Minibinder design against an exposed strand of peptide deformylase

The site on peptide deformylase from Coriobacteriia posed a mixed chemical problem. An exposed strand offered backbone hydrogen bonds, but around it acidic and basic side chains lay among aromatic and aliphatic ones. A binder had to pair with the strand while accommodating both charged and greasy neighbours.

Target sequence: MSGMKDIVCAPDDRLMTECAPIERVDGSVKALAKRMLKDMYASDGCGLAAPQVGALVQLVVIDVDHADGEGSKNPYVLVNPKVVVADGPERTTSEGCLSFPGISVEVSRPSHVVVEARNLDGDLMRYEAQDNLLAVCLQHEIDHLHGITMVDHLSPAKRIAALRDYQEAVAAGALPGETSTE

Starting 63-residue minibinder: MSEDDVPEVRVGYFRNARGEPLGRIYQFRGVRTAEDRAAVEERIRRLRELLDERERARRAAER

All structures and outcomes here were predicted by computation, and none was checked by experiment.

Initially, the binder's second strand paired with target Leu124, Arg126 and Glu128. Its first strand lay against target Tyr76, and its helix faced target Glu116, Arg126 and Glu128. Each substitution was made in the working design, meaning the best binder so far.

The first design carried p.Phe28Leu in the second strand, where phenylalanine had rested against target Leu124 and shared a backbone hydrogen bond with it. The predicted verdict was much improved binding, and this became the working design. Leucine kept both contacts. Binder Arg24 and Tyr26 gained contacts with target Glu128, while the following loop lost its contacts with target Asp123 and Leu124. A smaller side chain may have let the strand settle better.

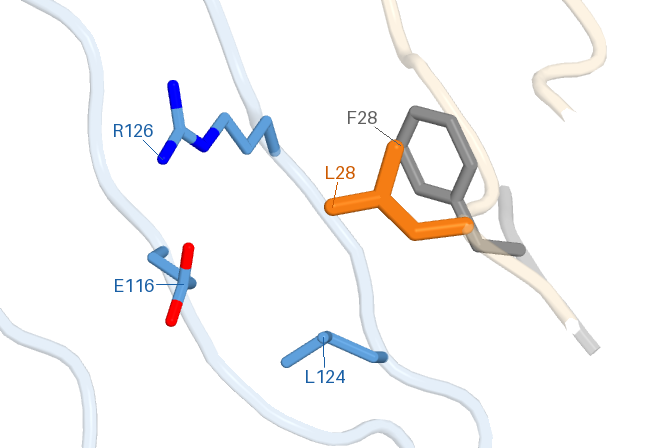
p.Phe28Leu near target Glu116, Leu124 and Arg126, with the old side chain gray, the new one orange and target residues blue. Here and below, any dashes link polar atoms that lie close in one sampled model; only those that persist from model to model count as bonds in the text.

In the first strand, p.Phe14Leu replaced a ring touching target Tyr76, Tyr127 and Leu134. In this variant, modelled recognition of the target was better, and the substitution was kept. Leucine touched just the two tyrosines, and binder Ile25 gained contact with target Met125. The patch seemed to reward fit over bulk.

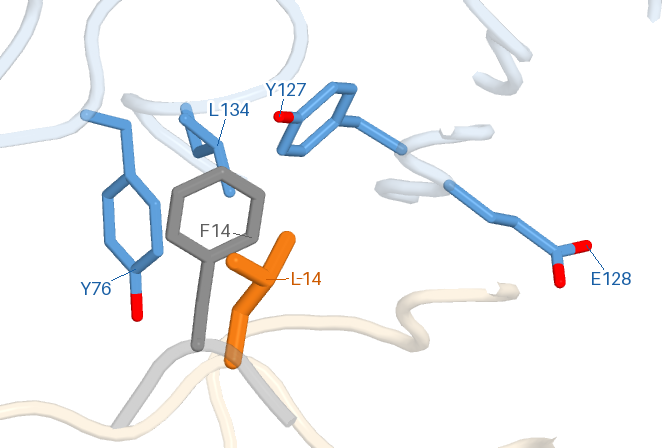
p.Phe14Leu near target Tyr76, Tyr127 and Leu134.

The substitution p.Tyr26Met changed a second-strand residue that paired with the backbone of target Arg126, lay against Arg126 and Glu128, and hydrogen-bonded to the latter. It was predicted to weaken binding greatly and was dropped. Methionine retained only the backbone bond, suggesting that a flexible chain could not replace the flat, polar-tipped ring.

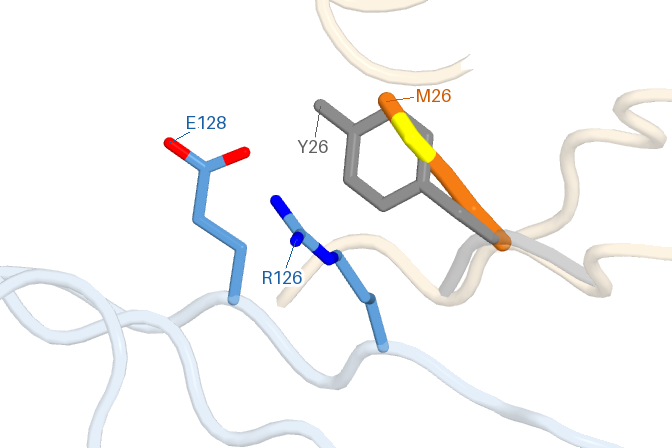
p.Tyr26Met beside target Arg126 and Glu128.

At the same position, p.Tyr26Phe removed only the hydroxyl, the likely partner of target Glu128. Afterwards, the binder was expected to hold on more loosely than the working design, so tyrosine stayed. Phenylalanine preserved the contacts with target Arg126 but lost those with Glu128. Since methionine had cost more, both ring and hydroxyl probably contributed.

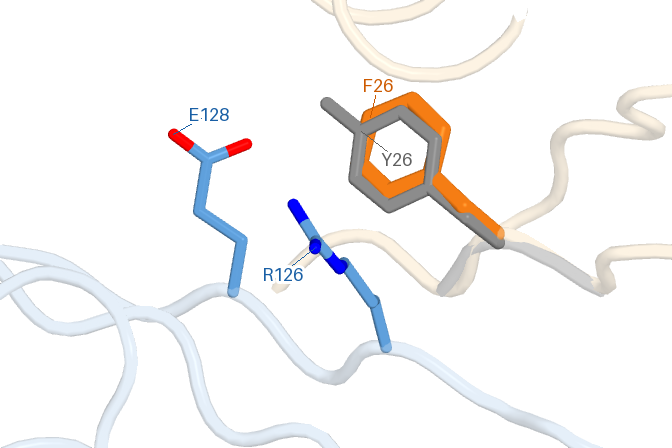
p.Tyr26Phe beside target Arg126 and Glu128.

On the helix, p.Arg48Asn replaced an arginine that formed a salt bridge with target Glu128 and a hydrogen bond with target His112. The computed verdict was much worse binding, and arginine was retained. Asparagine made no lasting contact, and binder Arg24 also lost its salt bridge to target Glu128. The short, neutral amide apparently lacked the reach and charge needed here.

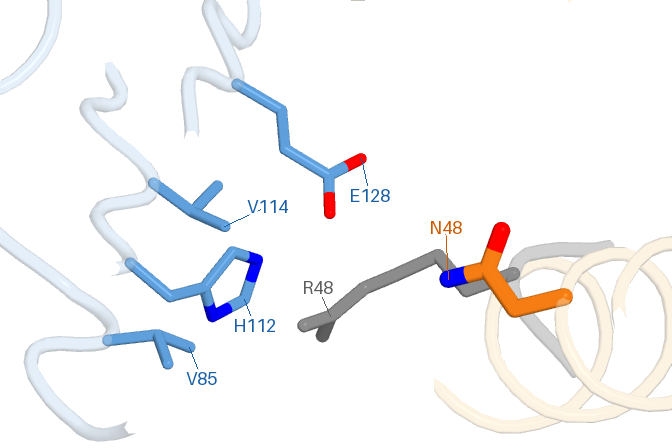
p.Arg48Asn near target His112 and Glu128.

Another helix substitution, p.Glu41Arg, reversed a charge that bridged to target Arg126 but also sat near the like-charged target Glu116. Predicted recognition in this variant was far poorer, and it was set aside. The new arginine found no steady partner. The lost attraction to target Arg126, now a possible repulsion, probably outweighed any relief near Glu116.

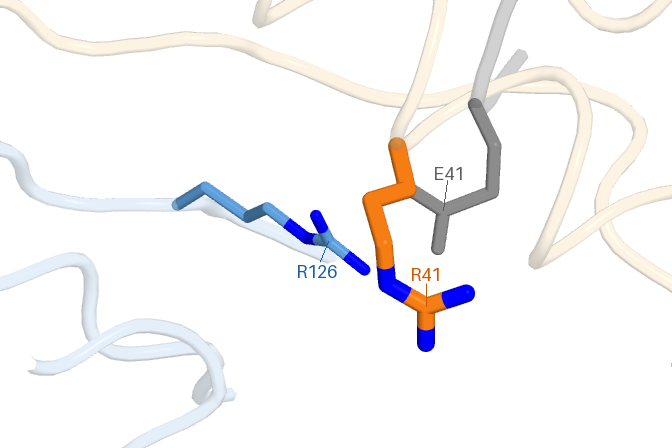
p.Glu41Arg near target Arg126.

With p.Ile44Arg, a positive charge replaced a hydrophobic helix residue lying against target Arg126. This weakened modelled binding severely and was not kept. The binder could not be placed reliably, so repulsion between the two arginines remained only a plausible explanation.

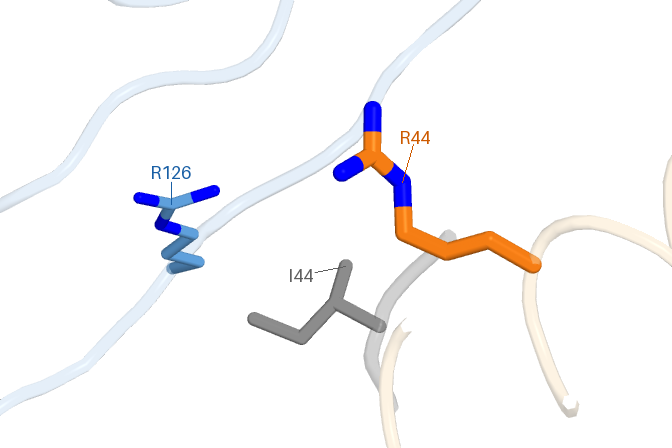
p.Ile44Arg laid onto the earlier design's pose, near target Arg126.

The p.Ile44Tyr design put an aromatic ring at that same contact with target Arg126. The binder was then predicted to hold on about as tightly as the working design, which stayed unchanged. Tyrosine maintained the packing, binder Leu28 also reached target Arg126, and binder Arg48 lost its bond to target His112. The position appeared to tolerate extra bulk in an uncharged side chain.

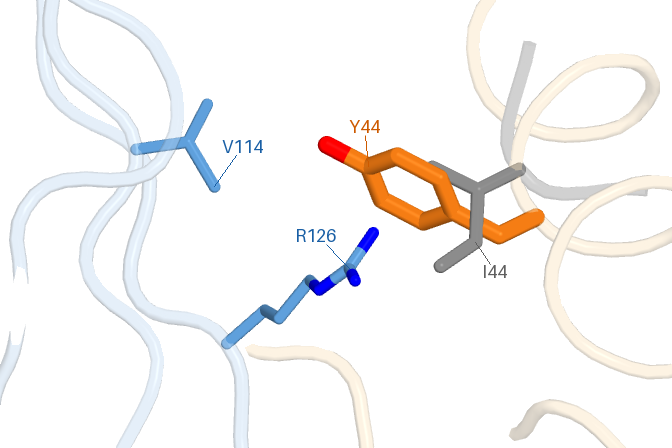
p.Ile44Tyr near target Val114 and Arg126.

In the second strand, p.Arg24Ser shortened a residue that engaged target Glu128 through backbone pairing, packing and a salt bridge. The verdict on predicted binding was a steep decline, and the variant was discarded. No dependable bound arrangement emerged. Serine could in principle still pair through its backbone, so the long, positive side chain was probably what mattered.

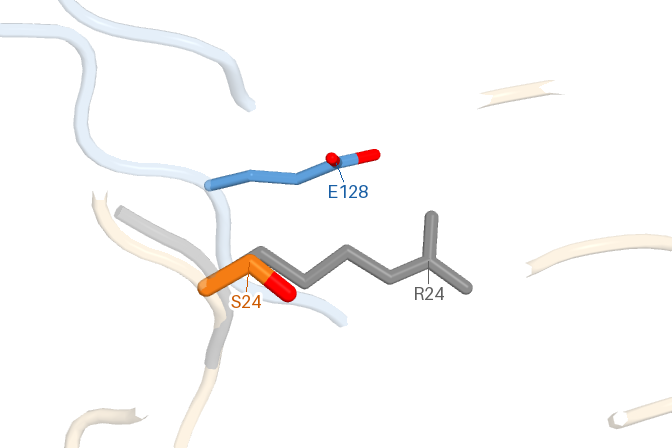
p.Arg24Ser beside target Glu128.

The substitution p.Leu14Pro altered the first-strand leucine resting on target Tyr76 and Tyr127. Computed recognition was far poorer in this variant, so leucine remained. Proline only grazed target Tyr76, binder Arg15 lost its backbone bond to target Asn74, and binder Ile44 came away from target Arg126. With its constrained ring and missing amide hydrogen, proline likely distorted the strand.

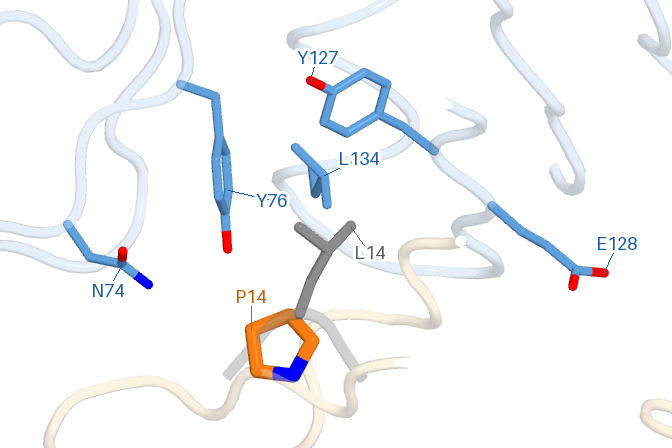
p.Leu14Pro near target Asn74, Tyr76 and Tyr127.

Next, p.Gln27Ile replaced a second-strand glutamine that hydrogen-bonded to target Asp123 and touched target Met125. It was predicted to weaken binding and was not adopted. Isoleucine kept the packing but lost the hydrogen bond, which suggested that the polar amide was useful here.

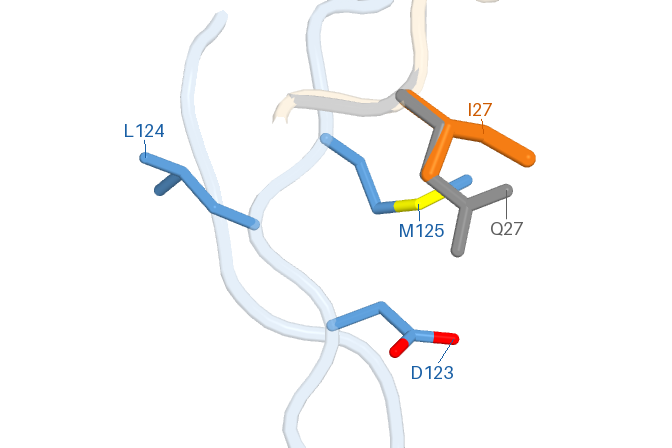
p.Gln27Ile near target Asp123 and Met125.

The reversion p.Leu28Phe restored the original ring where leucine paired with and leaned on target Leu124. After it, the modelled binder held on far more loosely than the working design, and the reversion was rejected. No trustworthy pose was available to inspect, but the result agreed with the earlier hint that phenylalanine was too bulky here.

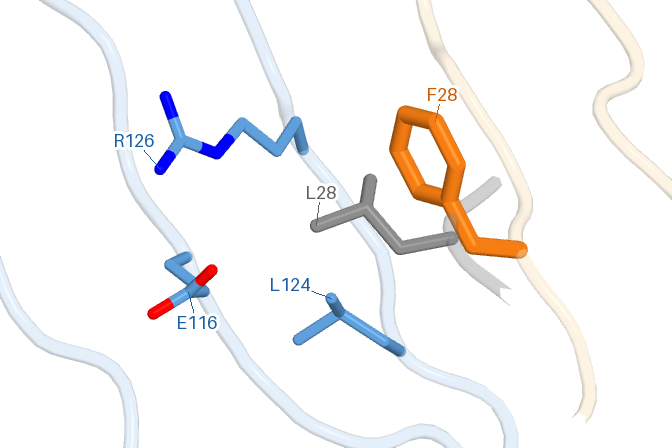
p.Leu28Phe near target Glu116, Leu124 and Arg126.

With p.Ile25Asp, a carboxylate replaced the second-strand side chain nestled against target Met125 and Tyr127. The computed verdict was much worse binding, and isoleucine stayed. The variant had no reliable placement on the target. Stripping water from a charge to seat it against these nonpolar residues was probably too costly.

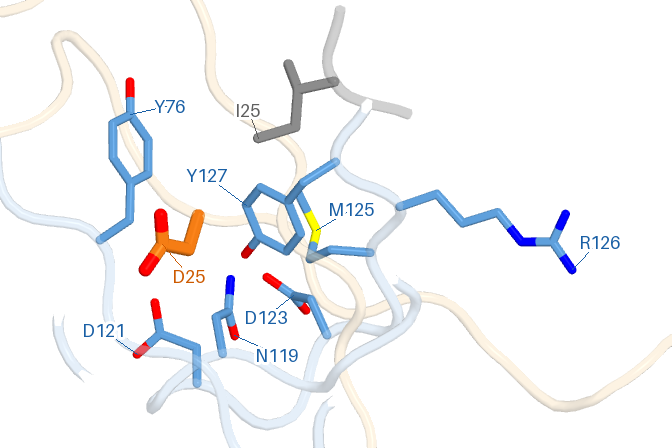
p.Ile25Asp laid onto the earlier design's pose, near target Tyr76, Met125 and Tyr127.

In the loop between the binder's strands, p.Asn16Tyr changed a residue that touched and hydrogen-bonded to target Asp65. Recognition was expected to be far poorer in this variant, which was dropped. Tyrosine still touched the aspartate but made no hydrogen bond. That loss may have contributed, though the contacts did not fully explain so large a penalty.

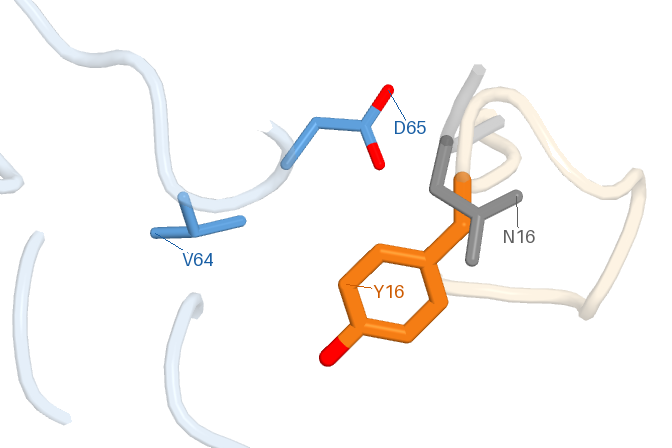
p.Asn16Tyr near target Val64 and Asp65.

The substitution p.Leu28Ala trimmed the side chain lying on target Leu124 to a methyl group. It strengthened predicted binding and was carried forward. Alanine kept only the backbone bond, and the binder shifted. The backbone of binder Arg15 exchanged target Asn74 for Asp65 and His66, binder Leu14 traded target Tyr127 for Asp65, and binder Asn16 stopped packing against that aspartate. Reduced bulk may have allowed this reseating, consistent with alanine outperforming leucine and leucine outperforming phenylalanine.

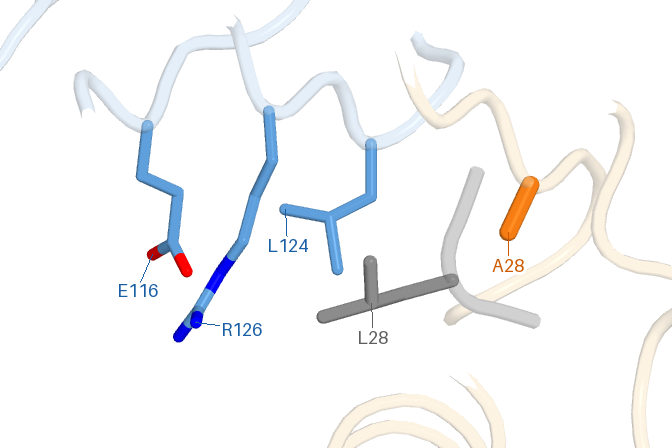
p.Leu28Ala near target Glu116, Leu124 and Arg126.

The best design overall differed from the start by p.Phe14Leu and p.Phe28Ala. It was predicted to bind far better than the start, with a confidently modelled interface.

Final sequence: MSEDDVPEVRVGYLRNARGEPLGRIYQARGVRTAEDRAAVEERIRRLRELLDERERARRAAER

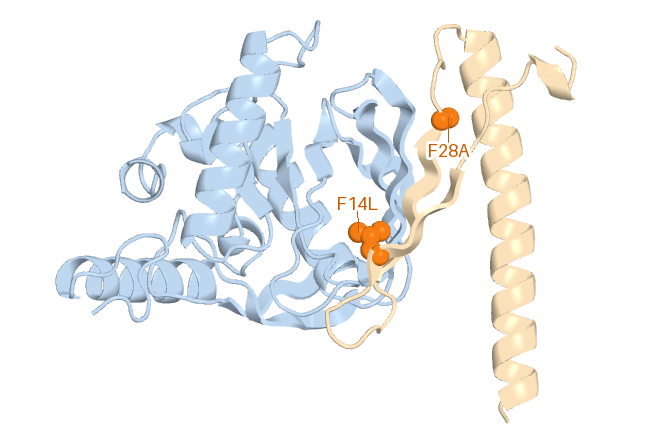
The final complex, with the target pale blue, the binder pale orange and the substituted binder side chains Leu14 and Ala28 as orange spheres.

Taken together, the predictions favored a binder whose positions 24, 26 and 28 paired with the backbone of target Glu128, Arg126 and Leu124. They favored complementary charges around that pairing, with binder Arg24 and Arg48 facing target Glu128 and binder Glu41 facing target Arg126. That target arginine was best covered by an uncharged residue at binder position 44 and by binder Tyr26, although the tyrosine's bond to target Glu128 was absent from the final model. Binder Leu14 and Ile25 suited the hydrophobic patch around target Tyr76, amides were preferred at binder positions 16 and 27, and a small side chain did best at 28. The changes to avoid in the binder were lost salt bridges at 24, 41 or 48, a positive charge at 44, an acid at 25, proline at 14, and a bulky ring at 16 or 28.